# Changes to a minibinder against a CutC homolog

The target is the copper homeostasis protein CutC homolog from Secundilactobacillus.

Target sequence: MKFIEPLVNNYRQLTKAINDQTTRVTVAADGTTPSKGTIAEATLYAHEHELSLAILIRPRMGDASYSDPELKIMEADILAAQQLGADAIIVAALTPDHQLDTEAMANLIAAAGGMSITFGTAVDDLADSNQADALKWLADNGVERVLTHLTGKANTARLSRLNNIAQAANLQLVVLSDDDAQSSQLNEQLNLSYFLQEK

Starting binder sequence: SEKEERLEELFEILDKIDKYLIKNGIKNPELGKRLRKLMLKVVNAINRIEKVTDEDMEEIEEEFKEVVELFEKVRQ

Modelled complex:
Amino acid sequence: MKFIEPLVNNYRQLTKAINDQTTRVTVAADGTTPSKGTIAEATLYAHEHELSLAILIRPRMGDASYSDPELKIMEADILAAQQLGADAIIVAALTPDHQLDTEAMANLIAAAGGMSITFGTAVDDLADSNQADALKWLADNGVERVLTHLTGKANTARLSRLNNIAQAANLQLVVLSDDDAQSSQLNEQLNLSYFLQEK
Amino acid sequence: SEKEERLEELFEILDKIDKYLIKNGIKNPELGKRLRKLMLKVVNAINRIEKVTDEDMEEIEEEFKEVVELFEKVRQ
């Protein structure tokens, strides 16, 4: 089975990206958090079309080691997404030494309320020896999905290992993919089912 | 296979429940999480159908029954 979730970066892209097979959609702003106005209109549009809406919560490009003001921005943006009716968020926080920031994540998870939570592509930056403990902590604390971008051929072994860890933790592994050809190849070769696909 | 056909049927029903919750604005975190976890379990079983035992099917059917029962309570 192969499930494609569109990743779009504005309202116009959202209206063009959905089809009869679409069940979930993610809205970002080119790698960062979309505006409150975008979240509001995208949520209404998605719900009219019986779709779940996810919002990227990311205050800047770059690493996921955030300062206290940046963490406050993320908490405020999560609360805004919840108030505006979004169904899900994508969020991540790491320590400067590439470990899961459990203190930051606990606060961000608490801000999410009942929204579904996906841990973002910062999972790819976790030290390999820490992945199993990190993913177990995420699952035990209400995170449902993990998003990875380990899609290059040099990363096949790492992707397979991450998939096994996610399955053992009862987390859904979602793969950020560039196009349908890449999604299909990974589905066929690795039995990966869930793709967040750039549109 | 008979197991695979049943798992696909279960997934279709779970997907309809999920869409019903979204369309009707029903925010029930416990139901939502149970539903999505069961949908994930079903997809994983389909992807590894040759490894699915009768005991796995019985567990999935029991969880399905519990999800449907919770859904009926929520939609009343």

All structures and binding effects described here come from computation, not from measurement.

## Glu4 to Lys and Glu62 to Arg

The binder's Glu4, in helix 1, and Glu62, in helix 3, have no steady contact with the target. Would one expect a variant with Lys4 and Arg62 to bind less well than the starting sequence?

Prediction: No, better binding is expected. Neither new residue engages the target, so contacts do not explain the gain. Added positive charge may suit the site's acidic residues, but neither change can be credited alone. Both enter the parent sequence, the best design so far, on which the next variant is built.

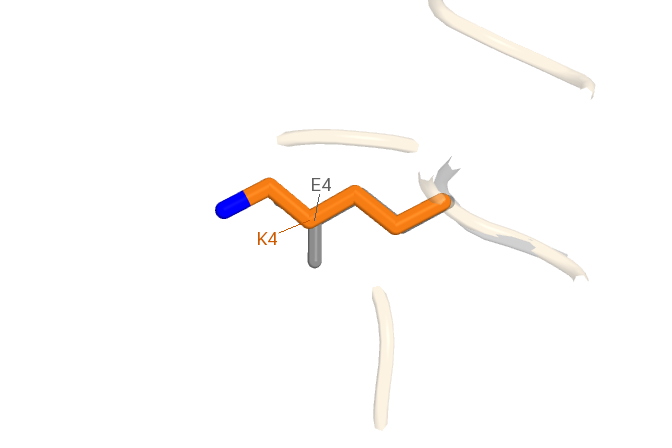
Glu4 to Lys, with the old side chain gray and the new one orange; target residues, blue in close-ups, are too distant to appear here. Only one of the repeated predictions is pictured each time, with dashes for its possible hydrogen bonds; the text follows the consensus of the predictions, so the two can differ.

## Pro29 to Val

Pro29, in the binder's helix 2, rests against Gly114 in a target loop. Where does the Val29 variant stand relative to the parent sequence?

Prediction: Ahead in computed binding, so the change is kept. Val29 also rests on Gly114, while binder Ile22 gains contact with target His47 and binder Lys23 loses its salt bridge to target Glu50. Replacing the rigid proline may let this region settle more favorably.

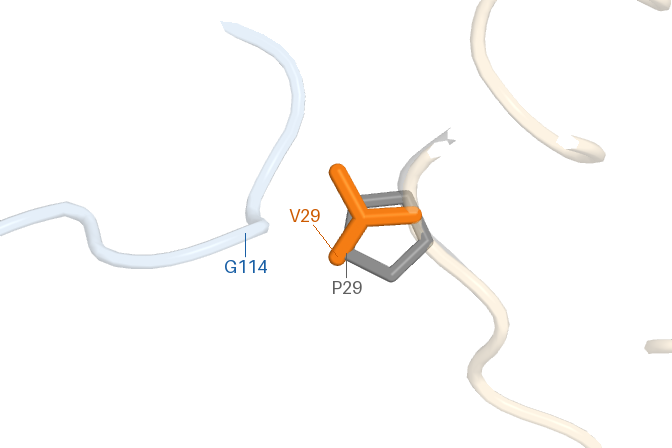
Pro29 to Val, beside target Gly114.

## Val42 to Ile

The binder's Val42 lies in helix 2 and makes no lasting target contact. Briefly, what does Val42 to Ile do to binding?

Prediction: It improves modelled binding and is carried forward. Ile42 makes no lasting contact either, so the interface offers no explanation. Its extra carbon might fill space between the binder's own helices.

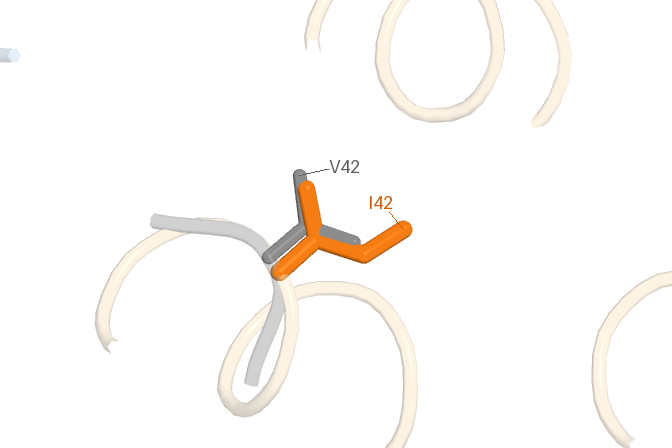
Val42 to Ile, with no target residue near enough to draw.

## Leu40 to Ala and Arg48 to Lys

Binder Leu40, in helix 2, lies against target Gln172 and Tyr194, and the binder's loop residue Arg48 hydrogen-bonds to target Gln167. Would one anticipate weaker binding with Ala40 and Lys48?

Prediction: No, comparable binding is anticipated, and the parent sequence stays. Lys48 preserves the hydrogen bond, while Ala40 only grazes leucine's two partners. Leucine's bulk may be dispensable, although the two changes could also offset each other.

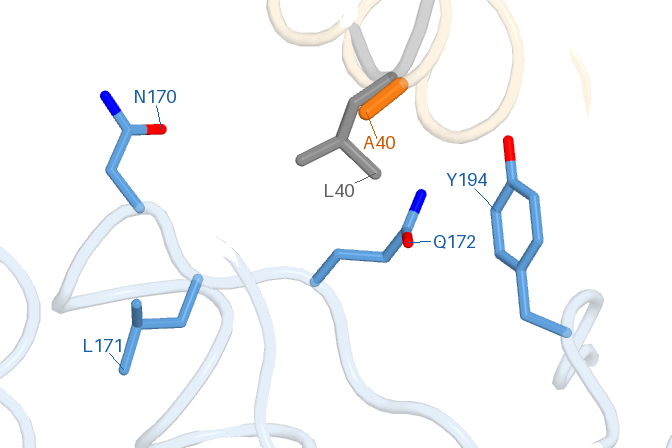
Leu40 to Ala, with target Asn170, Leu171, Gln172 and Tyr194.

## Lys19 to Met

In the parent sequence, Lys19 of helix 1 leans on the target's loop residue Glu50. How does the Met19 variant compare?

Prediction: Far behind in predicted binding, and the change is dropped. The variant cannot be placed reliably on the target, so its contacts are unknown. Methionine is similarly long but neutral, which suggests that positive charge near Glu50 matters.

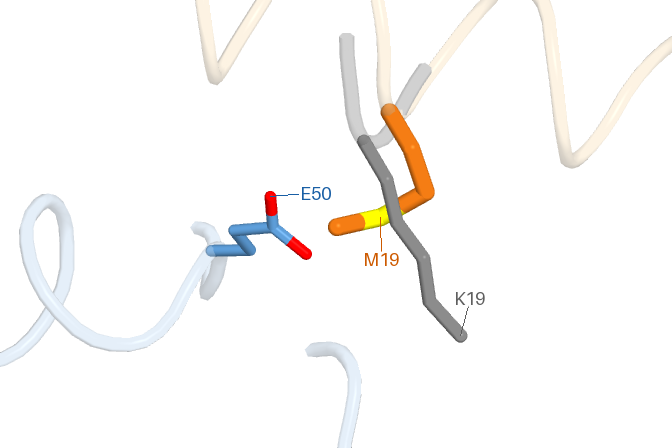
Lys19 to Met, near target Glu50.

## Val43 to Leu

Val43, in the binder's helix 2, nestles among target Met1, Phe3 and Tyr194. In short, how does Val43 to Leu affect binding?

Prediction: It severely impairs computed binding, so Val43 stays. No dependable arrangement of the complex emerges. Leucine is also hydrophobic, so the likely difficulty is its longer, differently branched side chain in a space that fits valine.

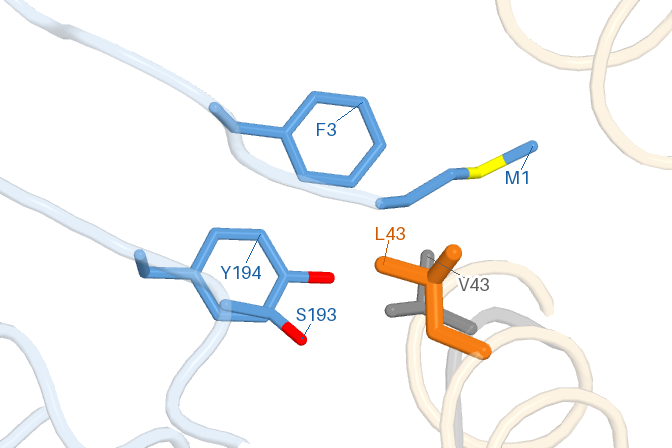
Val43 to Leu, with target Met1, Phe3, Ser193 and Tyr194.

## Asp18 to Glu

The binder's Asp18, in helix 1, has no consistent partner on the target. Should the Glu18 variant be expected to bind less well than the parent sequence?

Prediction: No, stronger binding is expected, and Glu18 joins the parent sequence. It brushes target Arg24, and binder Asn47 gains a backbone hydrogen bond to target Asn191. The longer side chain may bring its negative charge nearer the arginine, though so light a contact is thin evidence.

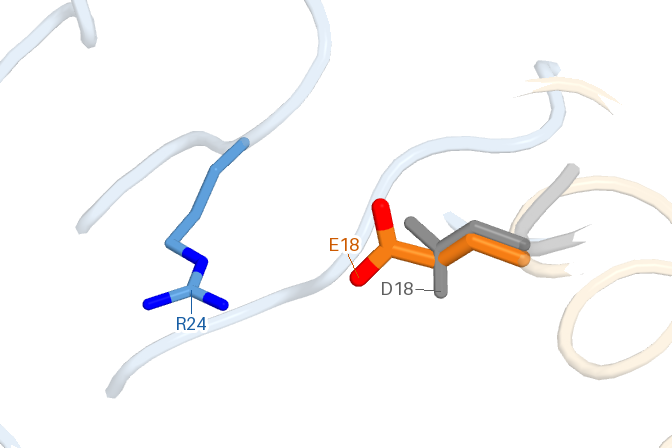
Asp18 to Glu, near target Arg24.

## Arg36 to Glu

Binder Arg36, in helix 2, forms a salt bridge with target Glu144 but also sits near the like-charged target Arg24. Where does the Glu36 variant stand against the parent sequence?

Prediction: Far behind in modelled binding, with no trustworthy placement on the target. Arg36 is retained. The reversal presumably turns attraction to Glu144 into repulsion, a cost that any attraction to Arg24 fails to repay.

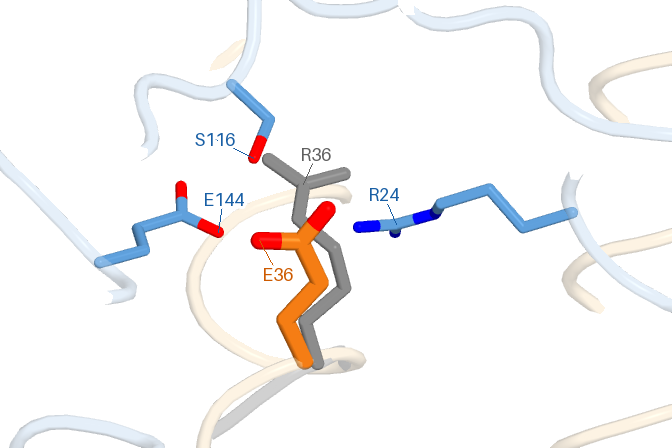
Arg36 to Glu, laid onto the parent's pose, with target Arg24, Ser116 and Glu144.

## Met39 to Lys

Met39, in the binder's helix 2, only skims target Tyr194. Briefly, what does Met39 to Lys mean for binding?

Prediction: No appreciable effect is computed, and the change is not adopted. Lys39 skims Tyr194 in the same way. The position probably lies at the rim of the interface, where a charged tip can remain in water.

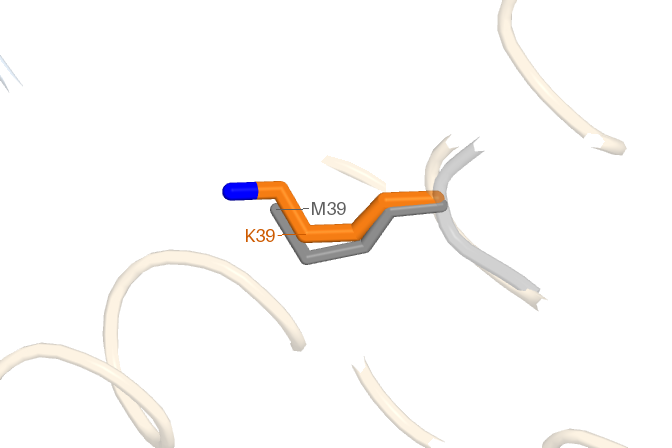
Met39 to Lys, with no target residue within drawing range.

## Leu40 to Ile

The binder's Leu40 contacts Gln172 and Tyr194, both in target strands. Would one anticipate weaker binding with its isomer, isoleucine?

Prediction: Yes, weaker binding is predicted, so Leu40 remains. Ile40 keeps Gln172 but loses Tyr194. Binder Arg36 gains packing against target Ser116 and Glu144, while binder Asn47 loses its hydrogen bond to the target's Met1 backbone. Since the variant containing Ala40 holds level, reduced packing seems an incomplete explanation; isoleucine's branch near the backbone may shift how the helix sits.

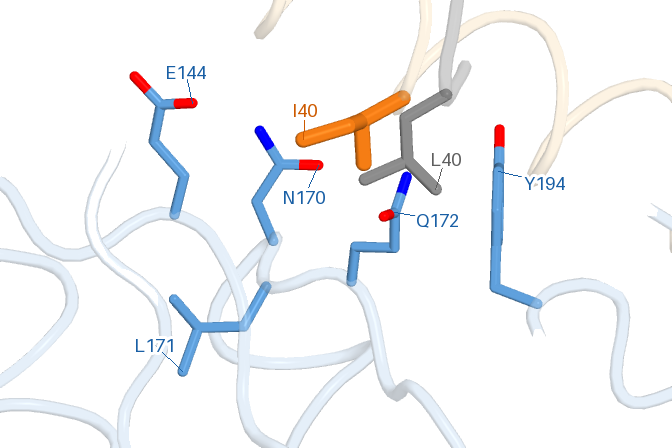
Leu40 to Ile, with target Glu144, Asn170, Leu171, Gln172 and Tyr194.

## Asp15 to Ser and Lys27 to Trp

Binder Asp15, in helix 1, lightly touches target Thr23. The binder's loop residue Lys27 forms a salt bridge with target Asp87 and a hydrogen bond to the backbone of target Gly85. Where does a variant with Ser15 and Trp27 rank?

Prediction: Behind the parent sequence in expected binding, and neither change is kept. Ser15 has no steady contact, Trp27 exchanges the polar links for packing against target Gly114 and Met115, and binder Asn47 loses its backbone hydrogen bond to target Asn191. Losing lysine's interactions is a plausible cause, but this pair does not isolate it.

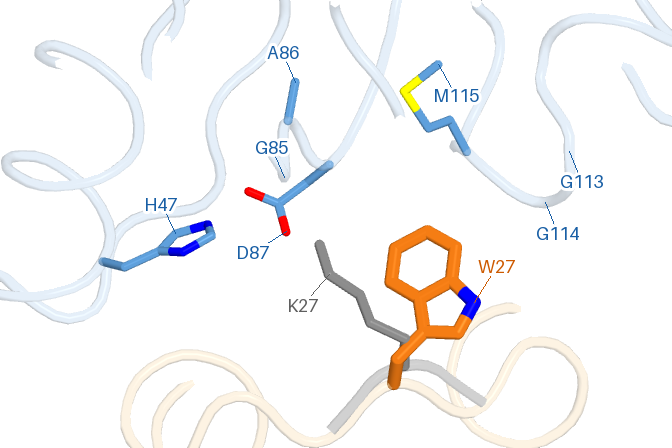
Lys27 to Trp, with target residues including Gly85, Asp87, Gly114 and Met115.

## Val43 to Phe

Binder Val43 meets the hydrophobic cluster of target Met1, Phe3 and Tyr194. What does an aromatic ring do here, with Val43 to Phe?

Prediction: It greatly impairs predicted binding and is set aside. The model finds no convincing bound arrangement. Together with the leucine result, this points to a size limit that outweighs any benefit from aromatic neighbors.

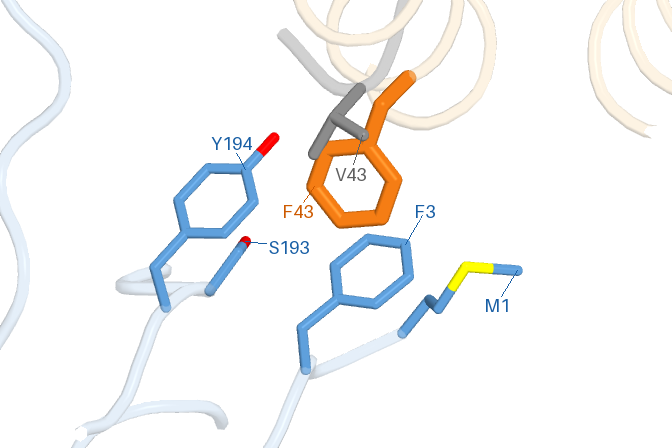
Val43 to Phe, with target Met1, Phe3, Ser193 and Tyr194.

## Arg36 to Ser

The binder's Arg36 pairs with target Glu144 while lying close to target Arg24. Would one expect a small, neutral serine here to weaken binding?

Prediction: Yes, much weaker binding is expected, and Arg36 stays. The variant has no well-defined position on the target. Serine introduces no repulsive charge, so losing arginine and its salt bridge may be enough to account for both this result and that of Glu36.

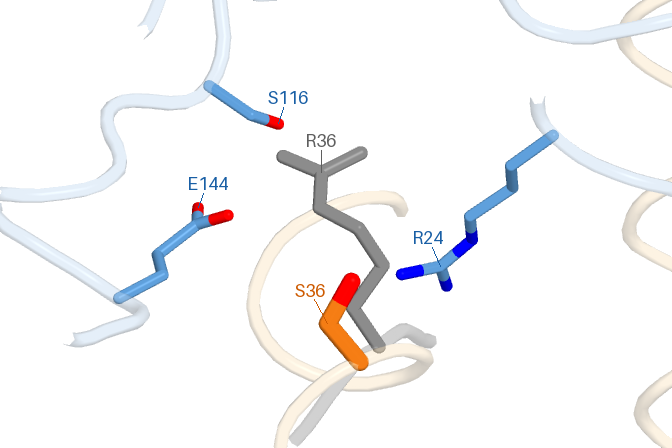
Arg36 to Ser, with target Arg24, Ser116 and Glu144.

## Asn47 to Tyr

Binder Asn47, in helix 2, hydrogen-bonds to the target's Met1 backbone and to Ser193. It also lies against target Asn191 and makes a backbone hydrogen bond with it. How does the Tyr47 variant compare with the parent sequence?

Prediction: Far behind in computed binding, so it is not carried forward. Tyr47 still lies against Asn191 and finds a hydrogen bond to target Asn187, but the original hydrogen bonds are gone. The ring may be too bulky for this polar corner.

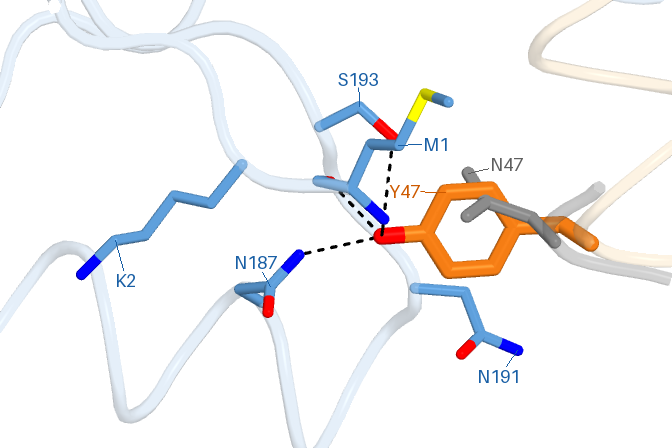
Asn47 to Tyr, with target Met1, Lys2, Asn187, Asn191 and Ser193.

## Phe11 to Leu

Phe11, in the binder's helix 1, covers target Met1 and Phe3. Briefly, how does Phe11 to Leu affect binding?

Prediction: It impairs modelled binding, and Phe11 is retained. Leu11 reaches Met1 but no longer Phe3. The larger, flat ring seems better able to span both residues.

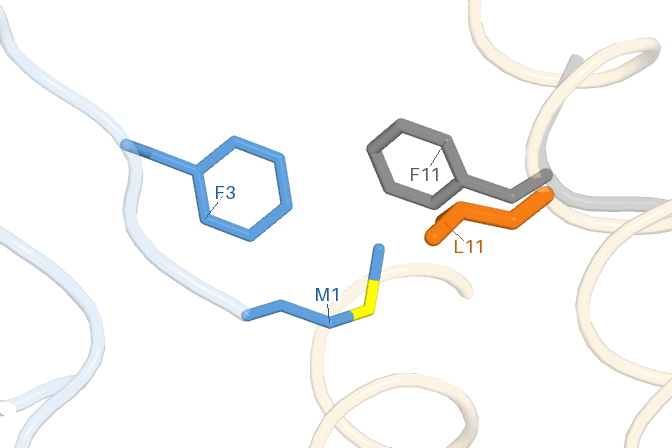
Phe11 to Leu, beside target Met1 and Phe3.

## Asn47 to Thr

The binder's Asn47 is linked by hydrogen bonds to target Met1, Asn191 and Ser193. Would one anticipate the Thr47 variant binding less well than the parent sequence?

Prediction: No, similar binding is predicted, and the parent sequence is unchanged. Thr47 keeps only the packing against Asn191, and binder Val43 loses contact with target Met1. The contacts do not explain why these losses cost so little. The result suggests that tyrosine's penalty owes more to bulk than to missing hydrogen bonds.

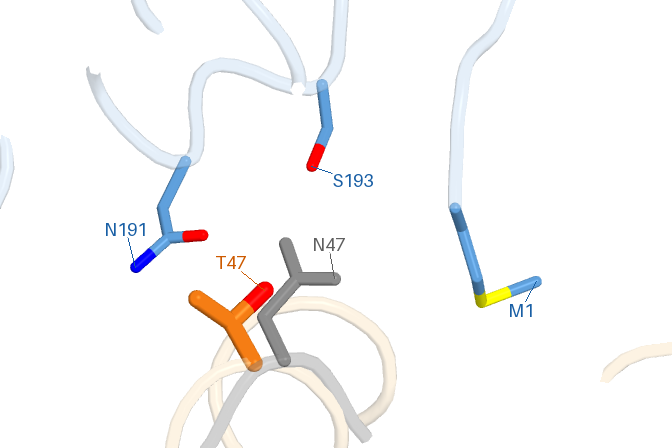
Asn47 to Thr, with target Met1, Asn191 and Ser193.

## Lys27 to Thr

From its loop, binder Lys27 reaches the target's Asp87 and the backbone of its Gly85. Where does the Thr27 variant stand relative to the parent sequence?

Prediction: Behind it in computed binding, so Lys27 stays. Thr27 holds no steady target contact, and binder Val43 loses its packing against target Met1. Threonine probably lacks the reach and charge that this acidic spot favors, a reading that also fits the variant containing Trp27.

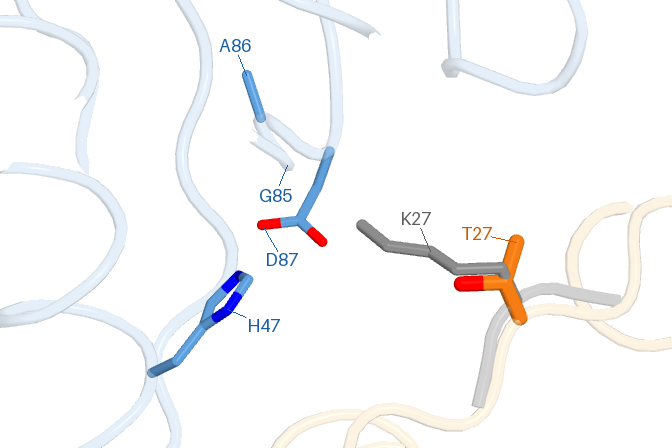
Lys27 to Thr, with target His47, Gly85, Ala86 and Asp87.

## The resulting design

The best design overall combines Glu4 to Lys, Asp18 to Glu, Pro29 to Val, Val42 to Ile and Glu62 to Arg. It is predicted to bind far better than the starting sequence, and its interface is modelled with confidence.

Final binder sequence: SEKKERLEELFEILDKIEKYLIKNGIKNVELGKRLRKLMLKIVNAINRIEKVTDEDMEEIEREFKEVVELFEKVRQ

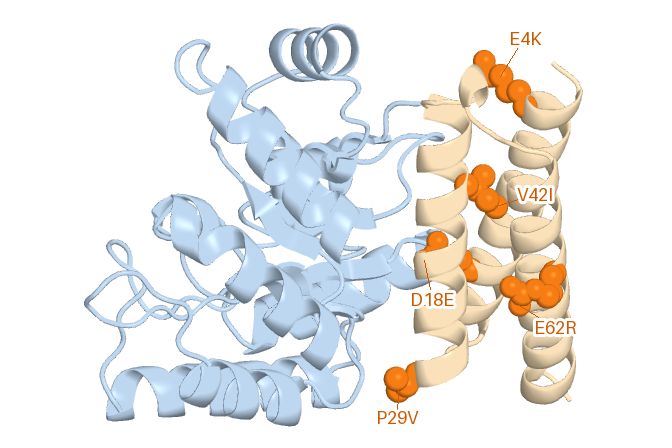
The whole final complex, with the target pale blue, the binder pale orange and the side chains that differ from the start as orange spheres.

## What this target wants from a binder

The predictions favor a closely fitted hydrophobic patch over target Met1, Phe3 and Tyr194. On the binder, this means an aromatic Phe11 and a compact Val43, accompanied by the untested Ile46 against Met1. Leucine at 11, leucine or phenylalanine at 43 and isoleucine at 40 are all disfavored, so hydrophobic residues are not interchangeable here.

They also favor long, positive binder side chains facing the target's acids: Lys19 at Glu50, Lys27 at Asp87 and Arg36 at Glu144. Every variant that removes one of these charges lowers predicted binding, most sharply at 19 and 36. Binder position 47 accepts a small polar residue, asparagine or threonine, while tyrosine is best avoided.

There is more freedom at binder position 39, where lysine is tolerated, and in the pairing of Ala40 with Lys48. The predicted gains come from Val29 against target Gly114, Glu18 near target Arg24, and changes without steady target contact, namely Ile42 and the Lys4 and Arg62 pair. All of them leave the central hydrophobic residues and the key positive side chains in place.